Mutating a minibinder against a bacterial chorismate mutase domain

The surface that concerns us, on a bacterial protein containing a chorismate mutase domain, is a largely hydrophobic loop and the helix that follows it. A minibinder of 66 residues covered both. Every structure and binding change here came from computation, and none was measured.

The target: MPVGNSDPLEVLRGELDRIDEQLLDIIRRRIECCMRIADYKRENDVPMMQPHRIGVVQQRAAEYGAAHHVDRDFLRRLYEVIIDETCRVEDLVIAGPIASPTTGGGSSPE

The starting binder: QDYAKYFKSLSEKQARIFLKEFEKDLVEFAELNARLIKEGIISPEEAAREIREMERDYSEILEAKQ

Modelled complex:
């Protein structure tokens, strides 16, 4: 075994923890970017709802999964969760405390 | 989803932007699906179904414009 001062499992868990930190930070930055896009749309009278954009984003994720050996169905489900949260946050930015007039599929910043 | 109702609620400026973006996304979606078919990632039947759904939505929006 190579010389080391720590348990190999503990080293791998440390690597995973750093990856998880990056993942959480990237998700936060993605949400912030979507909020800036929503602000731009509001300020420039651009329609907020672009339901066709969701399909494009999901197909790009499928393309990535195929190229990088990440399960296609997993990435589709992951992006559904991410987009649902993005739409929820964008509705809060635009509509304030009043409930959103349209469902999540319509508000797509990407 | 009733995209026709949403579209009819838009101002003329917003409607023009919406249609232009929809058309751009149709082209991008078709190009993505063509690549995925060529690489063997999705079937032609799967791609055709997805594209037809998007084109149907576009047609309904154009009819609502009338």

The binder's first helix and the start of its second gathered around the target loop, D45 to Q50. The second helix then ran past target H52, V56, Q59 and E63, while the third reached target H52 and R72. Each candidate was made from the current lead, the best design so far, and compared with it.

1. What F22L did to predicted binding was leave it about the same. Binder F22, in the second helix, lay against target H52, and leucine kept that contact, while binder D57 also came to touch the histidine. The aromatic ring was apparently dispensable, but the starting design remained the current lead.

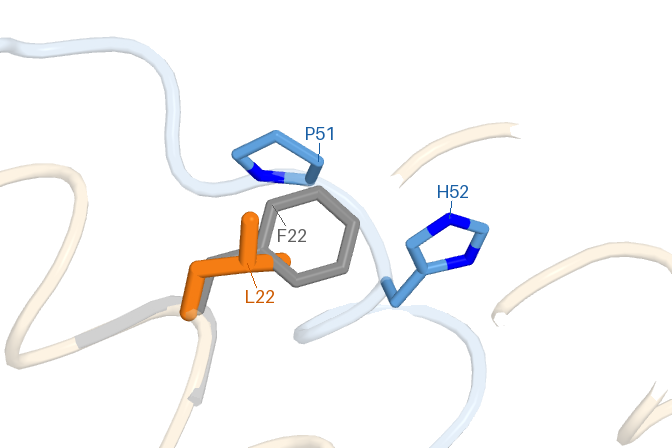
F22L beside target P51 and H52, with the old side chain in gray, the new one in orange and target residues in blue. Each close-up shows one of several predicted models, with close polar atoms joined by dashes; the text counts only contacts that most of the models share.

2. Following F22S, the binder was predicted to hold the target more tightly. Serine still touched target H52 and added a hydrogen bond that neither phenylalanine nor leucine could offer, which may explain the gain. Binder L26 also met that histidine, binder K13 met target D45, and binder D25 bonded to the backbone of target R53. This became the current lead.

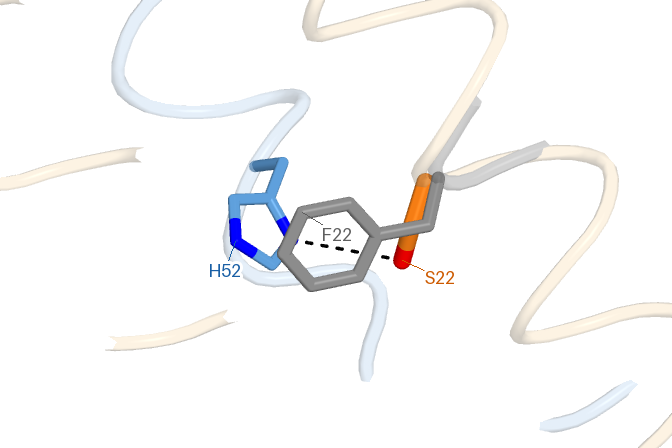
F22S beside target H52.

3. The next mutation was D25Y, and the modelled hold on the target grew tighter. In the middle of the second helix, aspartate had formed a salt bridge with target R53. Tyrosine gave that up, and binder E28 lost its bridge to the same arginine. But the tyrosine hydrogen-bonded to target R53, kept the packing against H52, R53 and V56, and reached Q50, to which binder S22 and the backbone of binder F18 now bonded. The broader contact seemingly outweighed the lost charge pairs, and D25Y was carried forward.

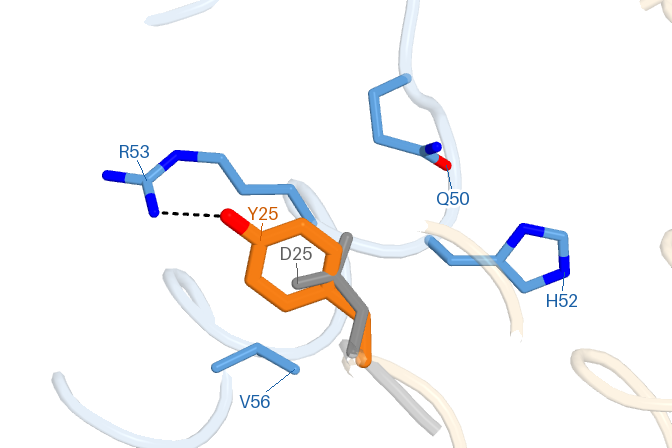
D25Y among target Q50, H52, R53 and V56.

4. Where M54F was made, predicted affinity slipped. From the third helix, methionine had rested against target H52 and G55, with a backbone hydrogen bond to the histidine. Phenylalanine kept the packing but lost the bond, and binder L26 parted from target H52. Perhaps a rigid ring fitted less easily than a flexible chain. Methionine stayed.

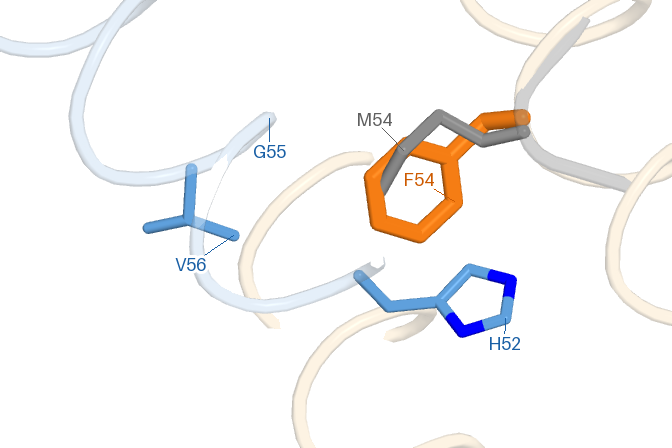
M54F near target H52, G55 and V56, with the old binder laid onto the new pose.

5. The effect of F18R on computed target engagement was a large reduction. Binder F18, early in the second helix, had sat against target P47 and P51, and proline rings make good partners for an aromatic face. With arginine, the binder could not be placed reliably, so we can only infer that a charged chain suited this patch poorly. The mutation was dropped.

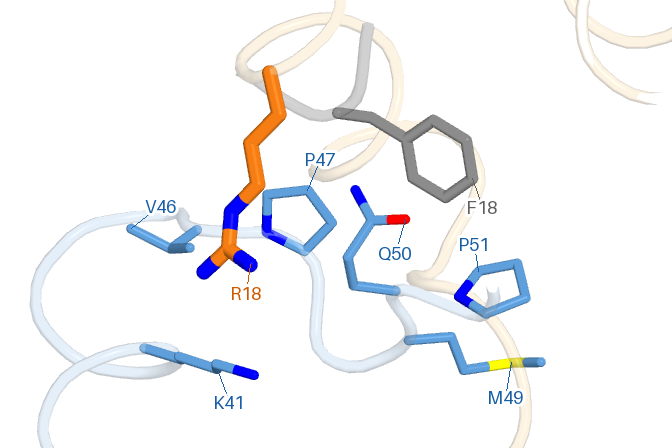
F18R laid onto the earlier design's pose, near target V46, P47, M49, Q50 and P51.

6. What F18N did to predicted binding was weaken it greatly. Again there was no trustworthy pose from which to read contacts. Asparagine is neutral, so charge alone could not account for both results at this position. More likely, both polar replacements lacked the broad nonpolar face that had covered the target's prolines. The binder kept F18.

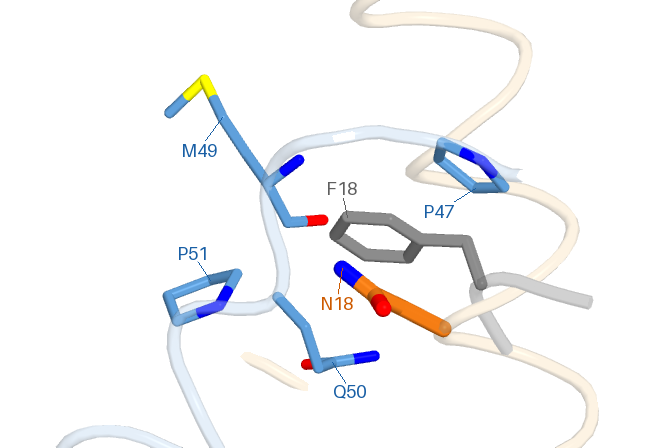
F18N laid onto the earlier design's pose, near target P47, M49, Q50 and P51.

7. Following E39M and I41A together, the binder was expected to bind more tightly. Binder E39, late in the second helix, had put a negative charge near target E63. Methionine removed it and lay against target A66 and A67. In the adjoining binder loop, alanine gave up isoleucine's contact with target A66, while its backbone bonded to target R72. Binder L36 also reached target A62, though binder M54 left G55. Relief of repulsion is a plausible reason, but neither mutation was tested alone. Both entered the current lead.

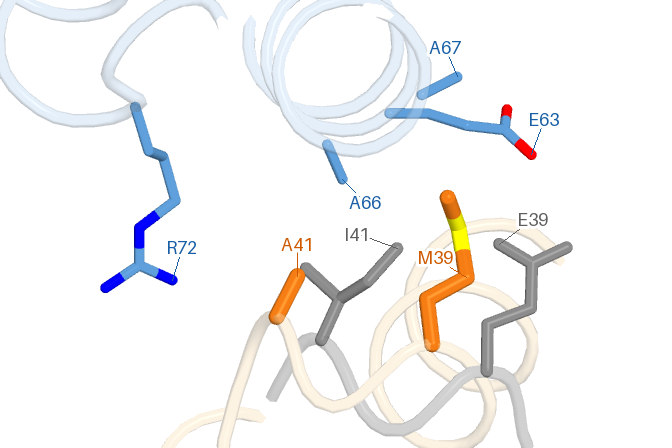
E39M and I41A with target E63, A66, A67 and R72.

8. Then came F29L, and the predicted hold was looser. Binder F29, in the second helix, had covered target G55, V56 and Q59, and leucine touched the same residues, so the contacts alone did not explain the loss. Possibly a flat ring better filled the space over glycine, which has no side chain. Phenylalanine was retained.

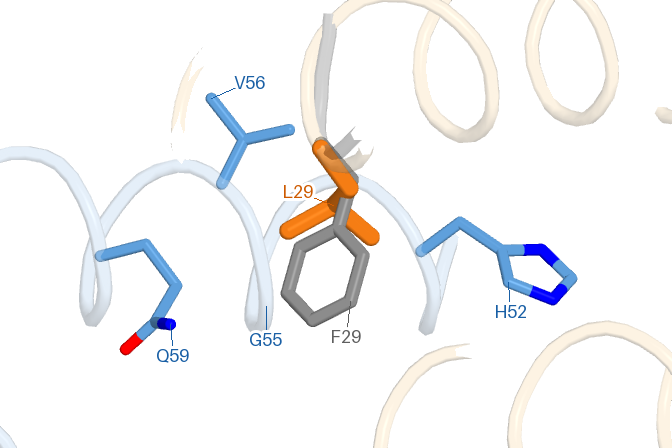
F29L facing target H52, G55, V56 and Q59.

9. Where I42E was made, modelled affinity fell sharply. This binder loop residue had only grazed target Q59 and R72, yet the glutamate candidate had no dependable placement. Such faint contacts hardly explained the result. The isoleucine may have supported the binder's own fold, where a charge would be costly. The current lead stood.

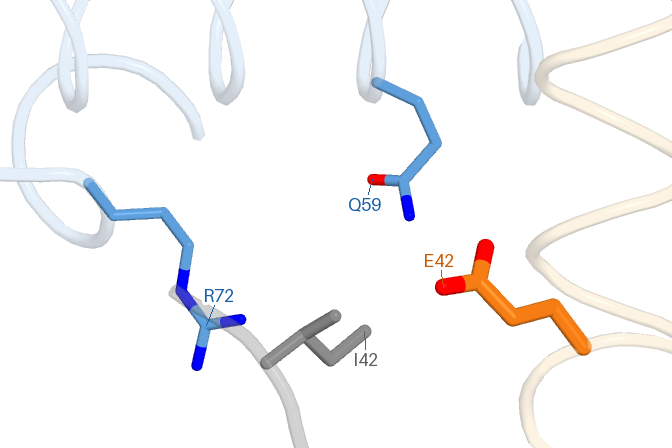
I42E laid onto the earlier design's pose, near target Q59 and R72.

10. With Y25D and N33T, predicted engagement was comparable to that of the current lead. Aspartate recovered its salt bridge with target R53, and threonine, farther along the second helix, preserved asparagine's hydrogen bond to target Q59. Binder F18, E21 and S22 lost their links to target Q50, while binder E50 gained a salt bridge with target R72. Gains and losses may have cancelled, though the separate effects were unknown. Neither mutation was kept.

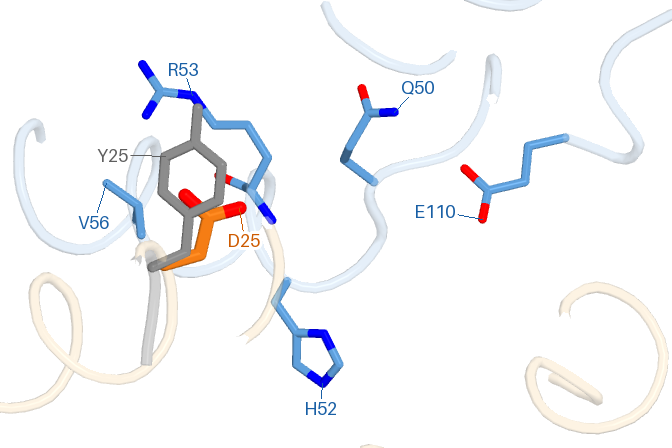
Y25D with target Q50, H52, R53, V56 and E110.

11. What Y58R did to computed binding was weaken it severely. In the third helix, tyrosine had just brushed target H52, and arginine found no consistent partner on the target. That small difference did not account for so large a loss. The ring may have helped organize the binder around the histidine, and it stayed.

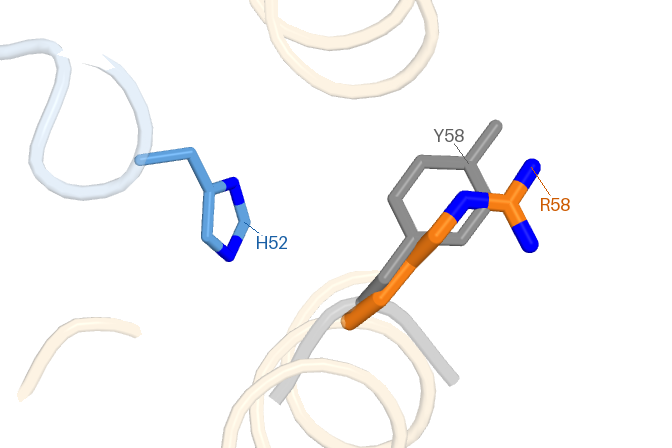
Y58R beside target H52.

12. Following E46W, the binder was predicted to bind less tightly. Glutamate in the third helix had formed a salt bridge with target R72, whereas tryptophan leaned on target Q59. The added bulk was apparently a poor exchange for a complementary charge, and the candidate was set aside.

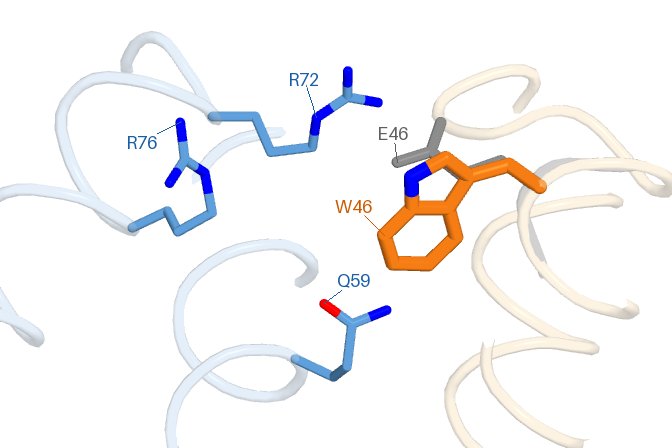
E46W with target Q59, R72 and R76.

13. The next candidate paired I17K with E21L, and its modelled hold was far looser. In the second helix, binder I17 had nestled against target V46 and P47, and binder E21 against target Q50. The new complex was too uncertain to interpret. Putting lysine against a hydrophobic patch is a reasonable suspect, but losing the glutamate could also have mattered. Both mutations were discarded.

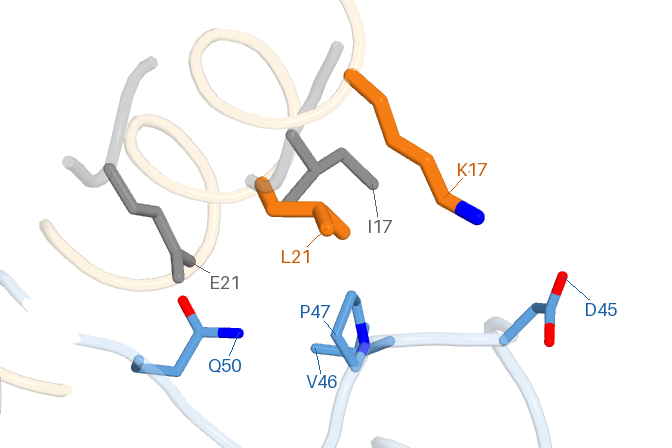
I17K and E21L near target D45, V46, P47 and Q50.

14. Where Y3V and L32I were made, predicted affinity climbed. In the first helix, valine kept tyrosine's contact with target P51 but let go of M49. In the second, isoleucine kept target Q59 and R60 and exchanged V56 for E63, while binder L36 lost touch with target A62. These shifts offered no clear explanation, and the credit could not be divided. Both mutations joined the current lead.

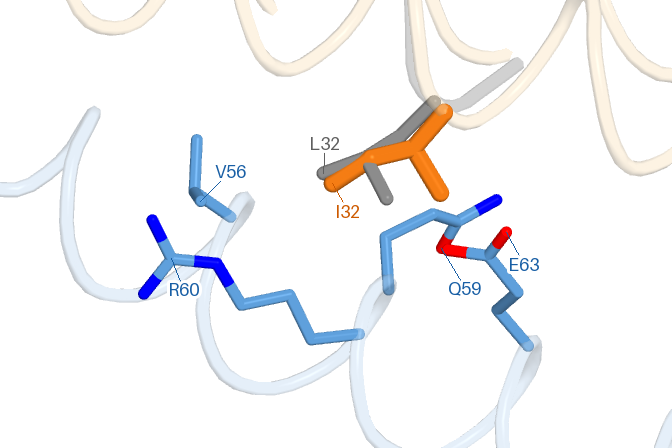
L32I against target V56, Q59, R60 and E63.

15. The effect of Y25Q on expected engagement was a steep reduction. Glutamine still touched target H52, R53 and V56 and bonded to the arginine's backbone, but it no longer reached target Q50. Binder F18 and S22 lost their hydrogen bonds to that residue, and binder L26 left target H52. Glutamine offered neither tyrosine's reach nor aspartate's salt bridge, which may be why it fared so poorly. Tyrosine stayed.

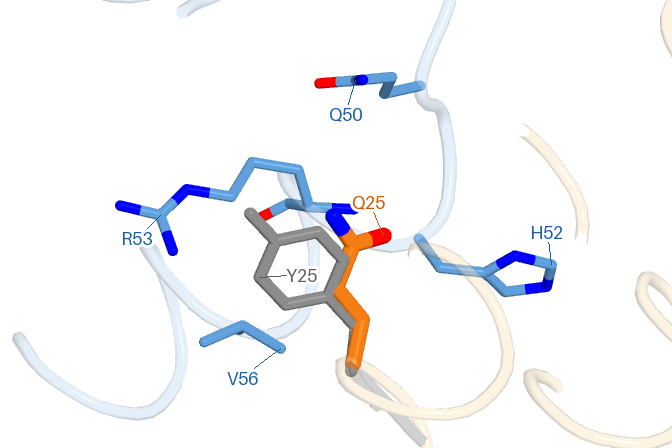
Y25Q among target Q50, H52, R53 and V56.

16. What F29Q did to predicted binding was weaken it greatly. Glutamine hydrogen-bonded to target Q59 through both side chain and backbone, but left G55 without the ring's cover. Binder E21 also lost target Q50, binder L36 lost Q59, and binder M54 lost its backbone bond to H52. Together with the leucine result, this suggested that broad aromatic packing mattered more here than extra hydrogen bonds. The current lead was unchanged.

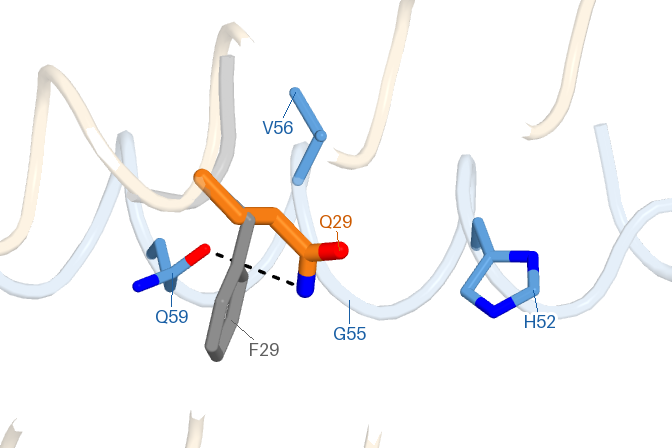
F29Q facing target H52, G55, V56 and Q59.

17. Following Y6I and Y25H, the binder was predicted to bind far less tightly. In the first helix, isoleucine still touched target M49 but had no hydroxyl to maintain tyrosine's bonds to the backbone of target M48 and M49. Histidine stayed against target H52, R53 and V56 without bonding to the arginine, and it lost its link to target Q50, as did binder F18, E21 and S22. Either mutation could have been responsible, and neither was adopted.

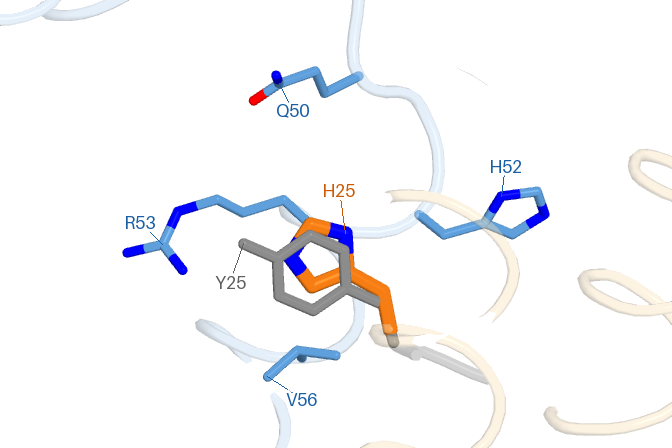
Y25H among target Q50, H52, R53 and V56.

The best design overall was therefore candidate 14, carrying Y3V, F22S, D25Y, L32I, E39M and I41A. Its interface was modelled with confidence, and its predicted binding was far better than that of the starting design.

Its sequence: QDVAKYFKSLSEKQARIFLKESEKYLVEFAEINARLIKMGAISPEEAAREIREMERDYSEILEAKQ

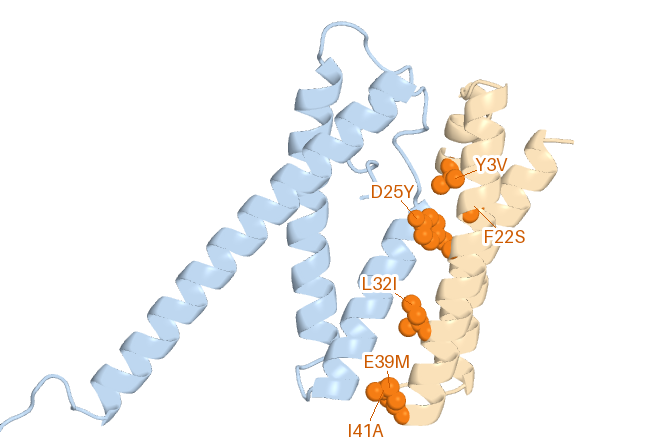
The whole final complex, with the target in pale blue, the binder in pale orange and side chains that differ from the start as orange spheres.

So what did this target want from a binder? Along the target loop, the predictions favored an aromatic face at binder position 18, against the prolines. The best design also kept a hydrogen-bonding tyrosine at 6 and a hydrophobic side chain at 17, though those were only tested in paired mutations. Around target H52, the predictions favored a small hydrogen-bonding residue at binder position 22, flexible methionine at 54 and tyrosine at 25, where aspartate drew level only in a candidate that also carried N33T.

Farther along the target helix, they favored binder F29 over the glycine and binder E46 opposite target R72. Binder M39 with A41, and V3 with I32, were favored as pairs. They argued against polar replacements at binder positions 18 and 29, glutamine at 25, bulky rings at 46 and 54, and the charged residues tried at 42 and 58, where even side chains that scarcely met the target were costly to replace.